# Mutating a helical minibinder against an ImmA/IrrE family metallo-endopeptidase

The starting design is a three-helix minibinder of 63 residues that lays its second and third helices against the target, an ImmA/IrrE family metallo-endopeptidase from Actinomycetes. None of these binders has been made or assayed, so every structure and binding effect is a prediction.

Target sequence: MKTTIAQAPRDLLSLLRVVESAPDGDLDWAKHCTRQQAVILRLLIPGGQVTDLVTLADTVGIPISLMDHIPVPGIAFPIKDGWHIHISESLTPTAQIRVALHELKHVIDHPLRHKGEHRAAGFSAADYEYLADYFAACALAEHEP

Starting binder: MDAEELRELMEAYGNFEDEDERYRARLVKFKTELLLEEGSSAKEAAKFFRRLAKYLERVMEEN

Predicted starting complex, target first:
Amino acid sequence: MKTTIAQAPRDLLSLLRVVESAPDGDLDWAKHCTRQQAVILRLLIPGGQVTDLVTLADTVGIPISLMDHIPVPGIAFPIKDGWHIHISESLTPTAQIRVALHELKHVIDHPLRHKGEHRAAGFSAADYEYLADYFAACALAEHEP
Amino acid sequence: MDAEELRELMEAYGNFEDEDERYRARLVKFKTELLLEEGSSAKEAAKFFRRLAKYLERVMEEN
Repeated sequence: MKTTIAQAPRDLLSLLRVVESAPDGDLDWAKHCTRQQAVILRLLIPGGQVTDLVTLADTVGIPISLMDHIPVPGIAFPIKDGWHIHISESLTPTAQIRVALHELKHVIDHPLRHKGEHRAAGFSAADYEYLADYFAACALAEHEP
Repeated sequence: MDAEELRELMEAYGNFEDEDERYRARLVKFKTELLLEEGSSAKEAAKFFRRLAKYLERVMEEN
């Protein structure tokens, strides 16, 4: 148990994906799973709080870059053998972290949305956007003052 | 153009063989649909569609 938690950061994405977040279109259950994913991230992040993008990127094994002239607040996309997250440098540091967490949730949920398996039933694109916002809020402990 | 014409154009976009290219195309279309749902004009959404698609193409070329 502790040994698995102490392993290299690049295994974290696989761990988060094991916590199923999209069963059967039940949004309340998906929110529960999403909160668990956020708790797991906080437990594995150095210092127990997501306070900067470098630490977040190192922890999850996903490059996060600040970009000028990007037409969105943030975007996560596959490239070659991995994932990249681009965040607008015009956002405040706090907003940059929130957007990065929002995009990370899309990376976590990607297999559920794009595998062509018949588990895509029940969740709309808007539901996945909501869950991404919920993940970010939970990871920043905004629901647990 | 109107929003229905833009959606038809977007539906034709993204018939790529590569799975990652297909995902990126769906991502562009999804973000554009959000703008339309938020009340953006079809003209503004089409401009955004082109900008985001071009941004991702440039990123891919640089990596």

The binder's helix 3 follows a largely hydrophobic loop and strand of the target. Its Phe48, Arg51 and Leu52 cover target Pro71 and Val72, while its Tyr55 lies against target Ile70 and Pro71 and hydrogen-bonds to target His86. Further along, binder Leu56, Val59 and Met60 cover target Ile75, Phe77 and Ile79, and binder Asn63 makes a backbone hydrogen bond with target Lys80.

On helix 2, Tyr23 nestles among target Pro78, Trp83, His110 and His114, and Arg24 leans on target Phe77 while hydrogen-bonding to the Pro78 backbone. Binder Arg26 hydrogen-bonds to target His114, and binder Lys31 forms a salt bridge with target Glu103. All mutations below are in the binder, each variant being built on the best design so far.

1. Glu8→Arg leaves predicted binding about the same. The position is on helix 1, and neither side chain keeps up any contact with the target, which probably explains why reversing the charge matters so little. Binder Lys31 loses its salt bridge to target Glu103 at no apparent cost. The starting design stays.

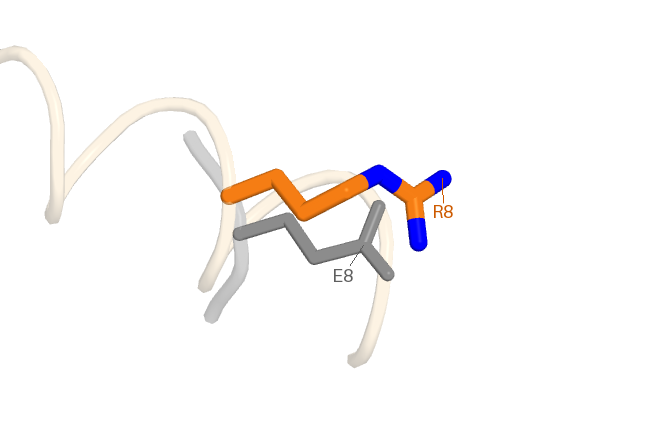
Glu8→Arg, with the old side chain in gray and the new in orange; target residues are blue in the close-ups, but none is near enough to appear here. Each close-up shows one of several predicted models, with close polar atoms joined by dashes; some don't hold up in repeat predictions, and the text doesn't count them.

2. Phe48→Tyr is predicted to impair binding. The phenylalanine, on helix 3, rests against target Val72, whereas the tyrosine variant cannot be placed reliably on the target. A hydroxyl may be unwelcome beside this nonpolar loop, though there are no new contacts to check that against. Phe48 is retained.

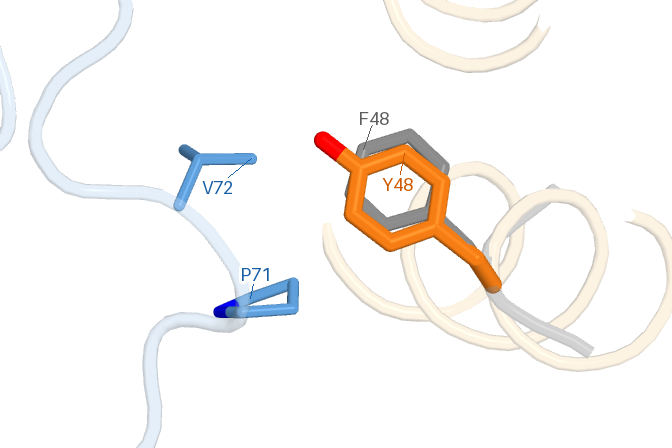
Phe48→Tyr beside target Pro71 and Val72.

3. With Leu9→Glu and Leu56→Phe, the modelled interaction gets stronger. Position 9, on helix 1, is off the interface before and after. Phe56 meets the same target Ile75 and Phe77 as the leucine did, and binder Asp20 gains a hydrogen bond to the backbone of target Lys80. A broader ring plausibly covers this hydrophobic strand better, but the two mutations cannot be judged separately. Both are carried forward.

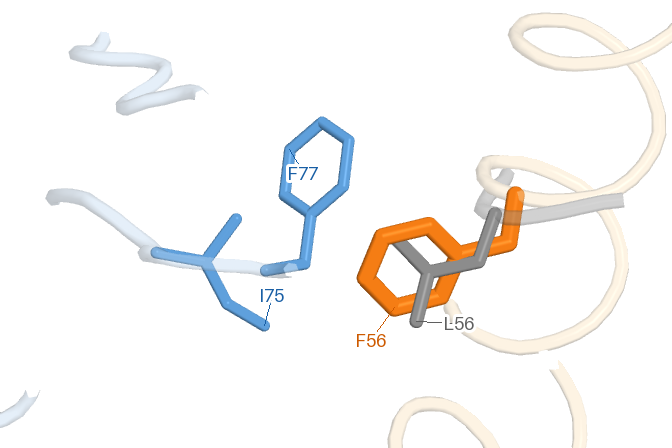
Leu56→Phe with target Ile75 and Phe77.

4. Tyr23→Phe, Arg24→Ala, Leu52→Phe and Lys54→Arg make the design far less likely to bind, by the model. No dependable pose emerges. Position 23 loses its hydroxyl, alanine cannot match the reach of Arg24 across target Phe77, and position 52 gains bulk where leucine met target Pro71 and Ile75. Lys54 had no lasting target contact. Any of the three interface mutations could be responsible, and the variant is dropped.

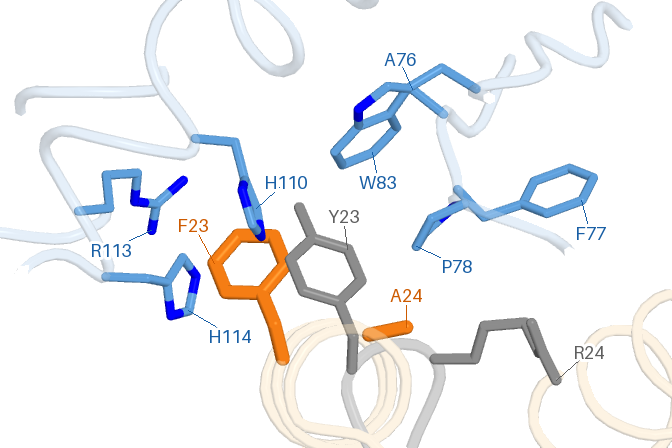
Tyr23→Phe and Arg24→Ala among target residues including Phe77, Pro78, Trp83 and His110.

5. Phe48→Tyr with Phe56→Trp is predicted to impair binding severely. The two phenylalanines covered target Pro71 and Val72 on the loop and Ile75 and Phe77 on the strand; with both replaced, the binder's placement is uncertain. Tyr48 was already unfavorable alone, and tryptophan may add crowding at the strand, though its share is not isolated.

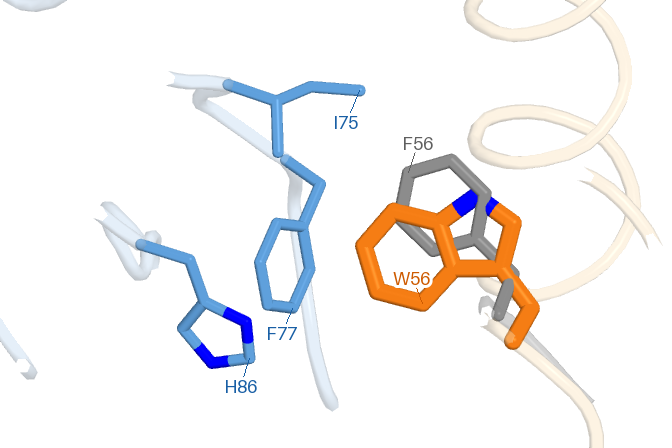
Phe56→Trp next to target Ile75, Phe77 and His86.

6. Phe48→Trp makes the modelled interaction much weaker. Phenylalanine sat against target Pro71 and Val72, and with tryptophan the model finds no convincing arrangement of the complex. Taken with the tyrosine result, this suggests that the site has little tolerance for a ring that is larger or carries a polar group.

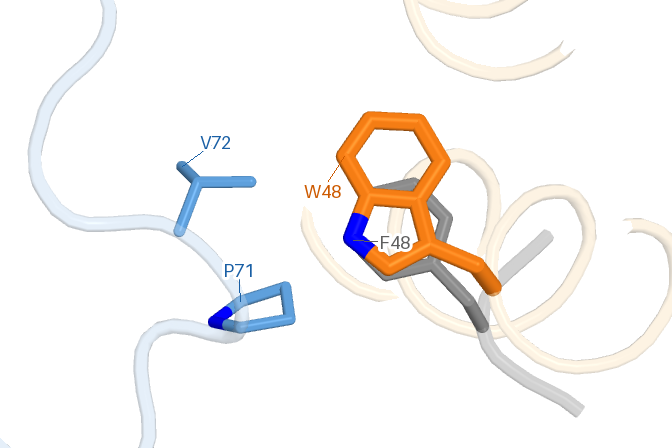
Phe48→Trp at target Pro71 and Val72.

7. The variant with Arg26→Asn, Phe30→Leu, Phe48→Tyr and Arg58→Met is less likely to bind, by the model. Binder Arg26 and Arg58 only grazed target His114 and His69, respectively, and their replacements lose even that. Leu30 still reaches target Ala125, while Tyr48 keeps target Val72 but lets go of Pro71. The tyrosine is a reasonable suspect given its earlier showing, but the others may contribute. None is kept.

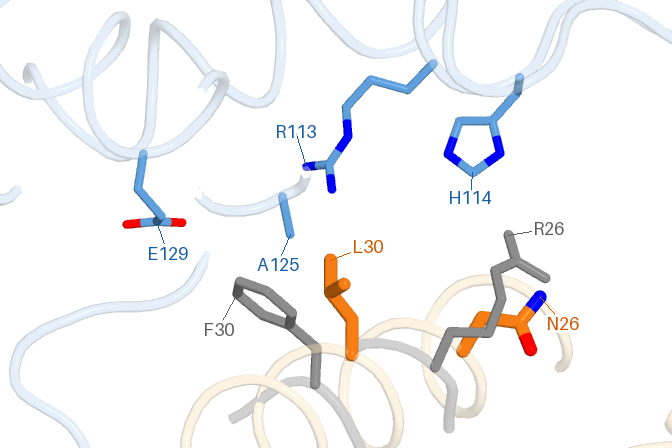
Phe30→Leu and Arg26→Asn with target Arg113, His114, Ala125 and Glu129.

8. Tyr55→Trp is predicted to impair binding greatly. This helix 3 tyrosine does two jobs, laying its ring against target Ile70 and Pro71 and hydrogen-bonding to target His86. The tryptophan variant has no trustworthy pose. The bulkier indole, which lacks the hydroxyl, probably cannot satisfy both geometries at once.

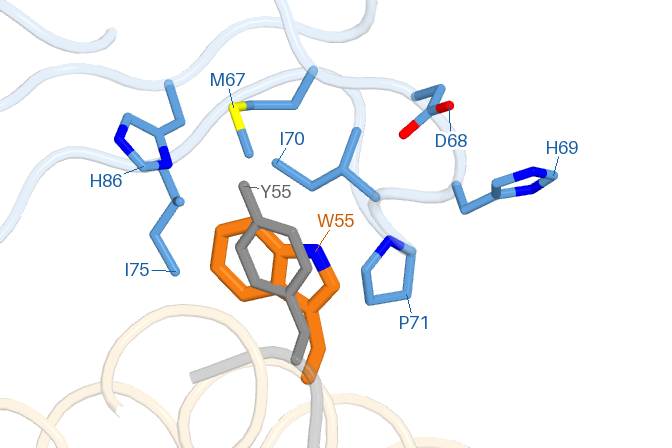
Tyr55→Trp and its target surroundings, including Ile70, Pro71 and His86.

9. With Asp20→Leu, Tyr55→Glu, Phe56→Val and Val59→Tyr, the modelled interaction gets far weaker. The new contacts cannot be read with confidence, but the old ones suggest several problems. Leucine lacks the polar side chain of Asp20, which bonded to the target Lys80 backbone, and glutamate brings charge where a ring covered target Ile70 and Pro71. Position 56 shrinks over target Ile75 and Phe77, while position 59 grows against target Phe77 and His86.

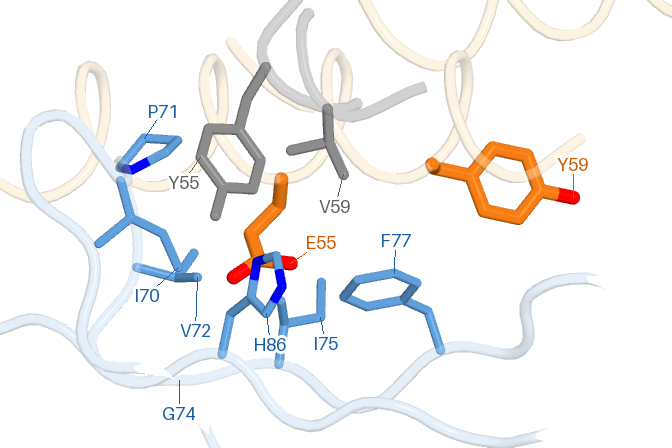
Tyr55→Glu and Val59→Tyr, laid onto the earlier design's pose, near target Ile70, Pro71, Phe77 and His86.

10. Tyr23→Arg with Phe30→Met leaves the modelled interaction essentially unchanged. Arg23 keeps target Pro78 but gives up Trp83, His110 and His114, and position 30 trades target Ala125 for Arg113. Binder Arg24 now lies against target Pro78 as binder Asp20 leaves it, and binder Met60 picks up target Phe77. These gains may offset the losses. The best design so far remains variant 3.

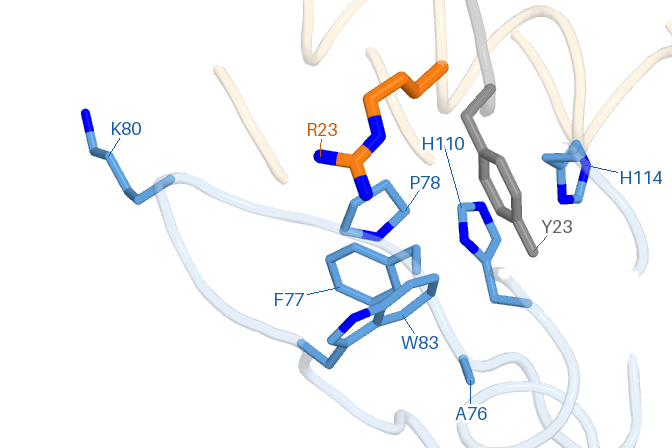
Tyr23→Arg amid target residues including Pro78, Trp83, His110 and His114.

11. Lys31→His is predicted to improve binding. By this stage the helix 2 lysine only brushes target Gly74 and Glu103, and histidine makes similarly light contact with target Val72 and Ile75. Binder Phe30 also loses target Ala125, so the contacts do not readily explain the gain. Perhaps a shorter, mostly neutral side chain is easier to accommodate beside this hydrophobic patch. His31 is carried forward.

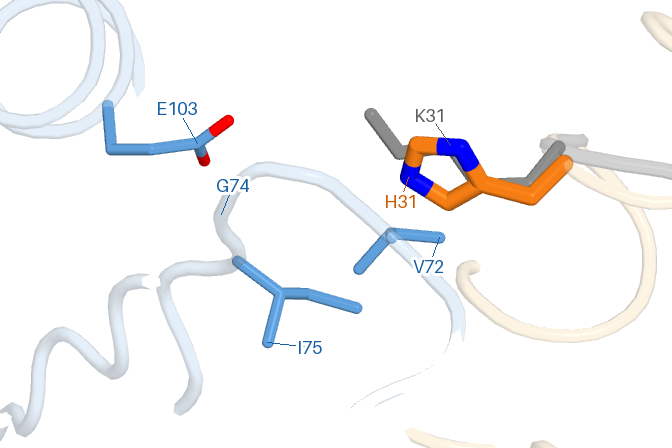
Lys31→His with target Val72, Gly74, Ile75 and Glu103.

12. Arg26→Met makes the design much less likely to bind, by the model. The arginine, on helix 2, has only a glancing contact with target His114 here, yet without it the binder has no well-defined placement. So small a contact does not account for so large an effect. Charge or the binder's own stability may be involved. Arg26 stays.

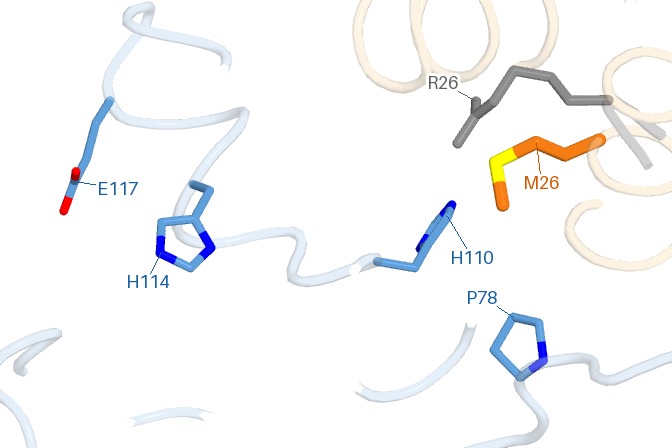
Arg26→Met near target Pro78, His110, His114 and Glu117.

13. Phe48→Leu with Phe56→Thr sharply weakens the modelled interaction. Leu48 still covers target Pro71 and Val72, but Thr56 loses target Phe77 and hardly reaches Ile75. Binder Arg24 comes away from target Phe77 and the Pro78 backbone, and binder Met60 from target Ile79. Contacts regained by binder Arg26, Phe30 and Leu52 do not make up the difference. The pattern points toward the small, polar threonine loosening the hold on the strand, although it is not tried alone.

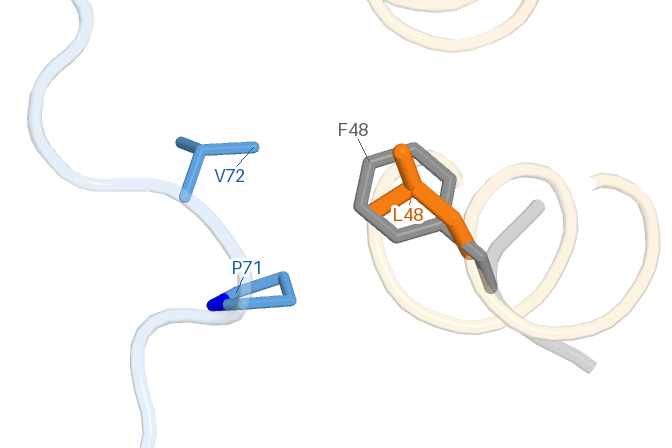
Phe48→Leu alongside target Pro71 and Val72.

14. Met1→Ser, Glu5→Ile, Glu8→Arg and Lys54→Arg make the design more likely to bind, by the model. These positions, at the N-terminus and on helices 1 and 3, do not engage the target before or after. The one interface gain is binder Met60 settling against target Phe77. The effect is presumably indirect, perhaps through the binder's fold or surface charge, and Arg8 alone made no clear difference earlier. All four join the best design so far.

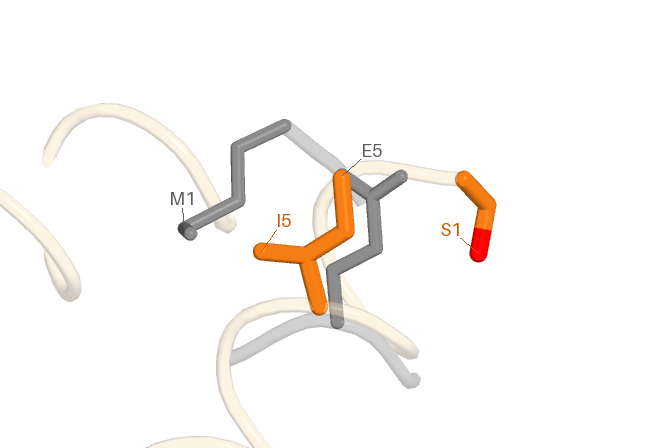
Met1→Ser and Glu5→Ile, with the old binder laid onto the new pose and no target residue near enough to draw.

15. Tyr23→Leu, Arg24→Phe, His31→Trp and Asn63→Glu are predicted to impair binding heavily. All four sit at the interface: Tyr23 in the cluster around target Trp83, Arg24 on target Phe77 and Pro78, His31 now against target Val72, and Asn63 at target Ile79 and Lys80. The model cannot settle on a pose. Lost hydrogen bonding and added bulk are both plausible causes.

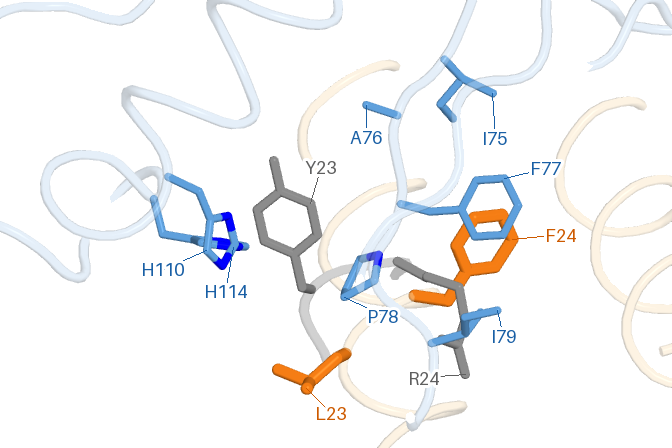
Tyr23→Leu and Arg24→Phe with target residues including Phe77, Pro78, His110 and His114.

16. With Asp20→Phe, Tyr23→Ile, Arg51→Leu and Asn63→Gln, the modelled interaction gets much weaker. Phe20 extends from target Pro78 to Ile79 and Lys80, and Leu51 keeps target Pro71. However, Ile23 retains only target Pro78, and Gln63 skims target Ile79 without the Lys80 hydrogen bond. The whole binder shifts: its Leu34 and Arg58 find target Glu129 and the His69 backbone, while its Leu27 and Met60 leave target Ile75 and Phe77. The new contacts seem a poor exchange for the old.

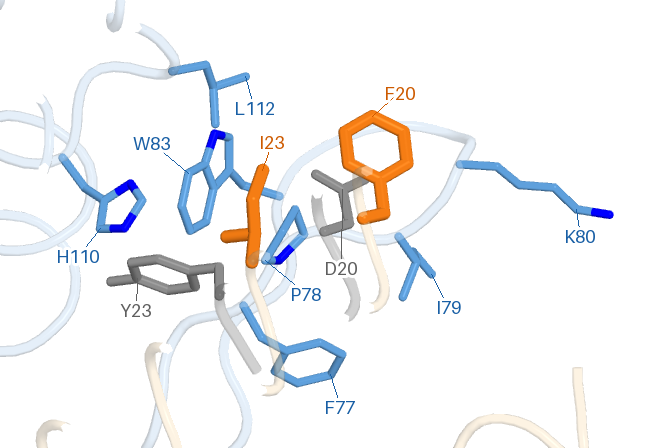
Tyr23→Ile and Asp20→Phe near target residues including Pro78, Ile79, Lys80 and Trp83.

17. Tyr23→Met leaves the design far less likely to bind, by the model. Methionine keeps target Pro78 and His110 but loses Trp83 and His114, and binder Asn63 loses its backbone hydrogen bond with target Lys80. This single mutation isolates the importance of position 23, where a slender, flexible chain probably cannot fill the space among the target's rings as tyrosine does.

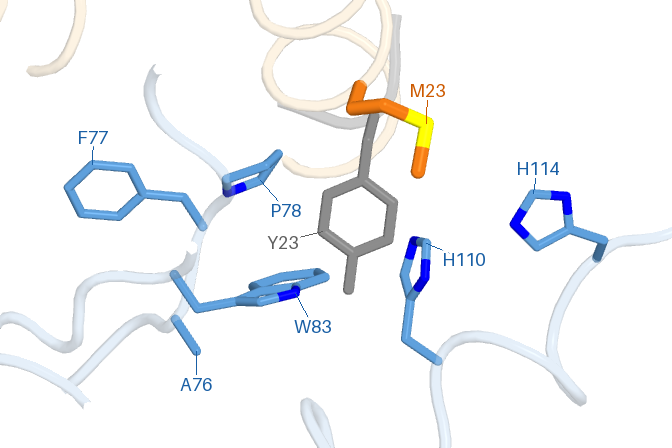
Tyr23→Met among target residues including Pro78, Trp83, His110 and His114.

The best design overall is variant 14, which is predicted to bind far better than the start. It carries Met1→Ser, Glu5→Ile, Glu8→Arg, Leu9→Glu, Lys31→His, Lys54→Arg and Leu56→Phe, and its interface is modelled with confidence.

Final binder: SDAEILRREMEAYGNFEDEDERYRARLVKFHTELLLEEGSSAKEAAKFFRRLARYFERVMEEN

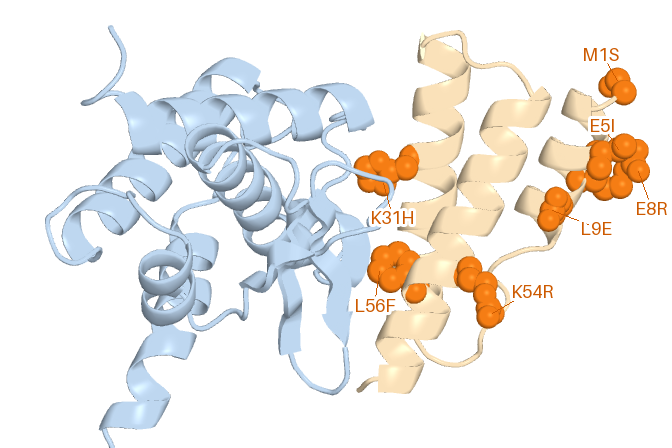
The final complex, with the target in pale blue, the binder in pale orange and the side chains that differ from the start as orange spheres.

The predictions favor a binder that closely covers the target's hydrophobic stretch from Ile70 to Ile79. On helix 3, that means Phe48 and Leu52 by the loop, Tyr55 with its hydrogen bond to target His86, and Phe56, Val59 and Met60 along the strand, followed by Asn63 at target Lys80. On helix 2, they favor Tyr23 among the target's rings, Arg24 bonded to the target Pro78 backbone, Leu27 on the strand, arginine at 26 despite its scant contact, and histidine over lysine at 31. Single mutations support the choices at binder positions 23, 26, 31, 48 and 55; the rest depend on contacts or combined mutations.

The model disfavors tyrosine or tryptophan at binder position 48, tryptophan at 55, and methionine at 23 or 26. Variants with valine, threonine or tryptophan at 56, or without Arg24, also fare badly, though always alongside other mutations. The only replacement for Tyr23 that breaks even is arginine, paired with Met30. Extra bulk is no general route to stronger predicted binding here: the preferred side chains appear to match the surface in size while preserving its few hydrogen bonds.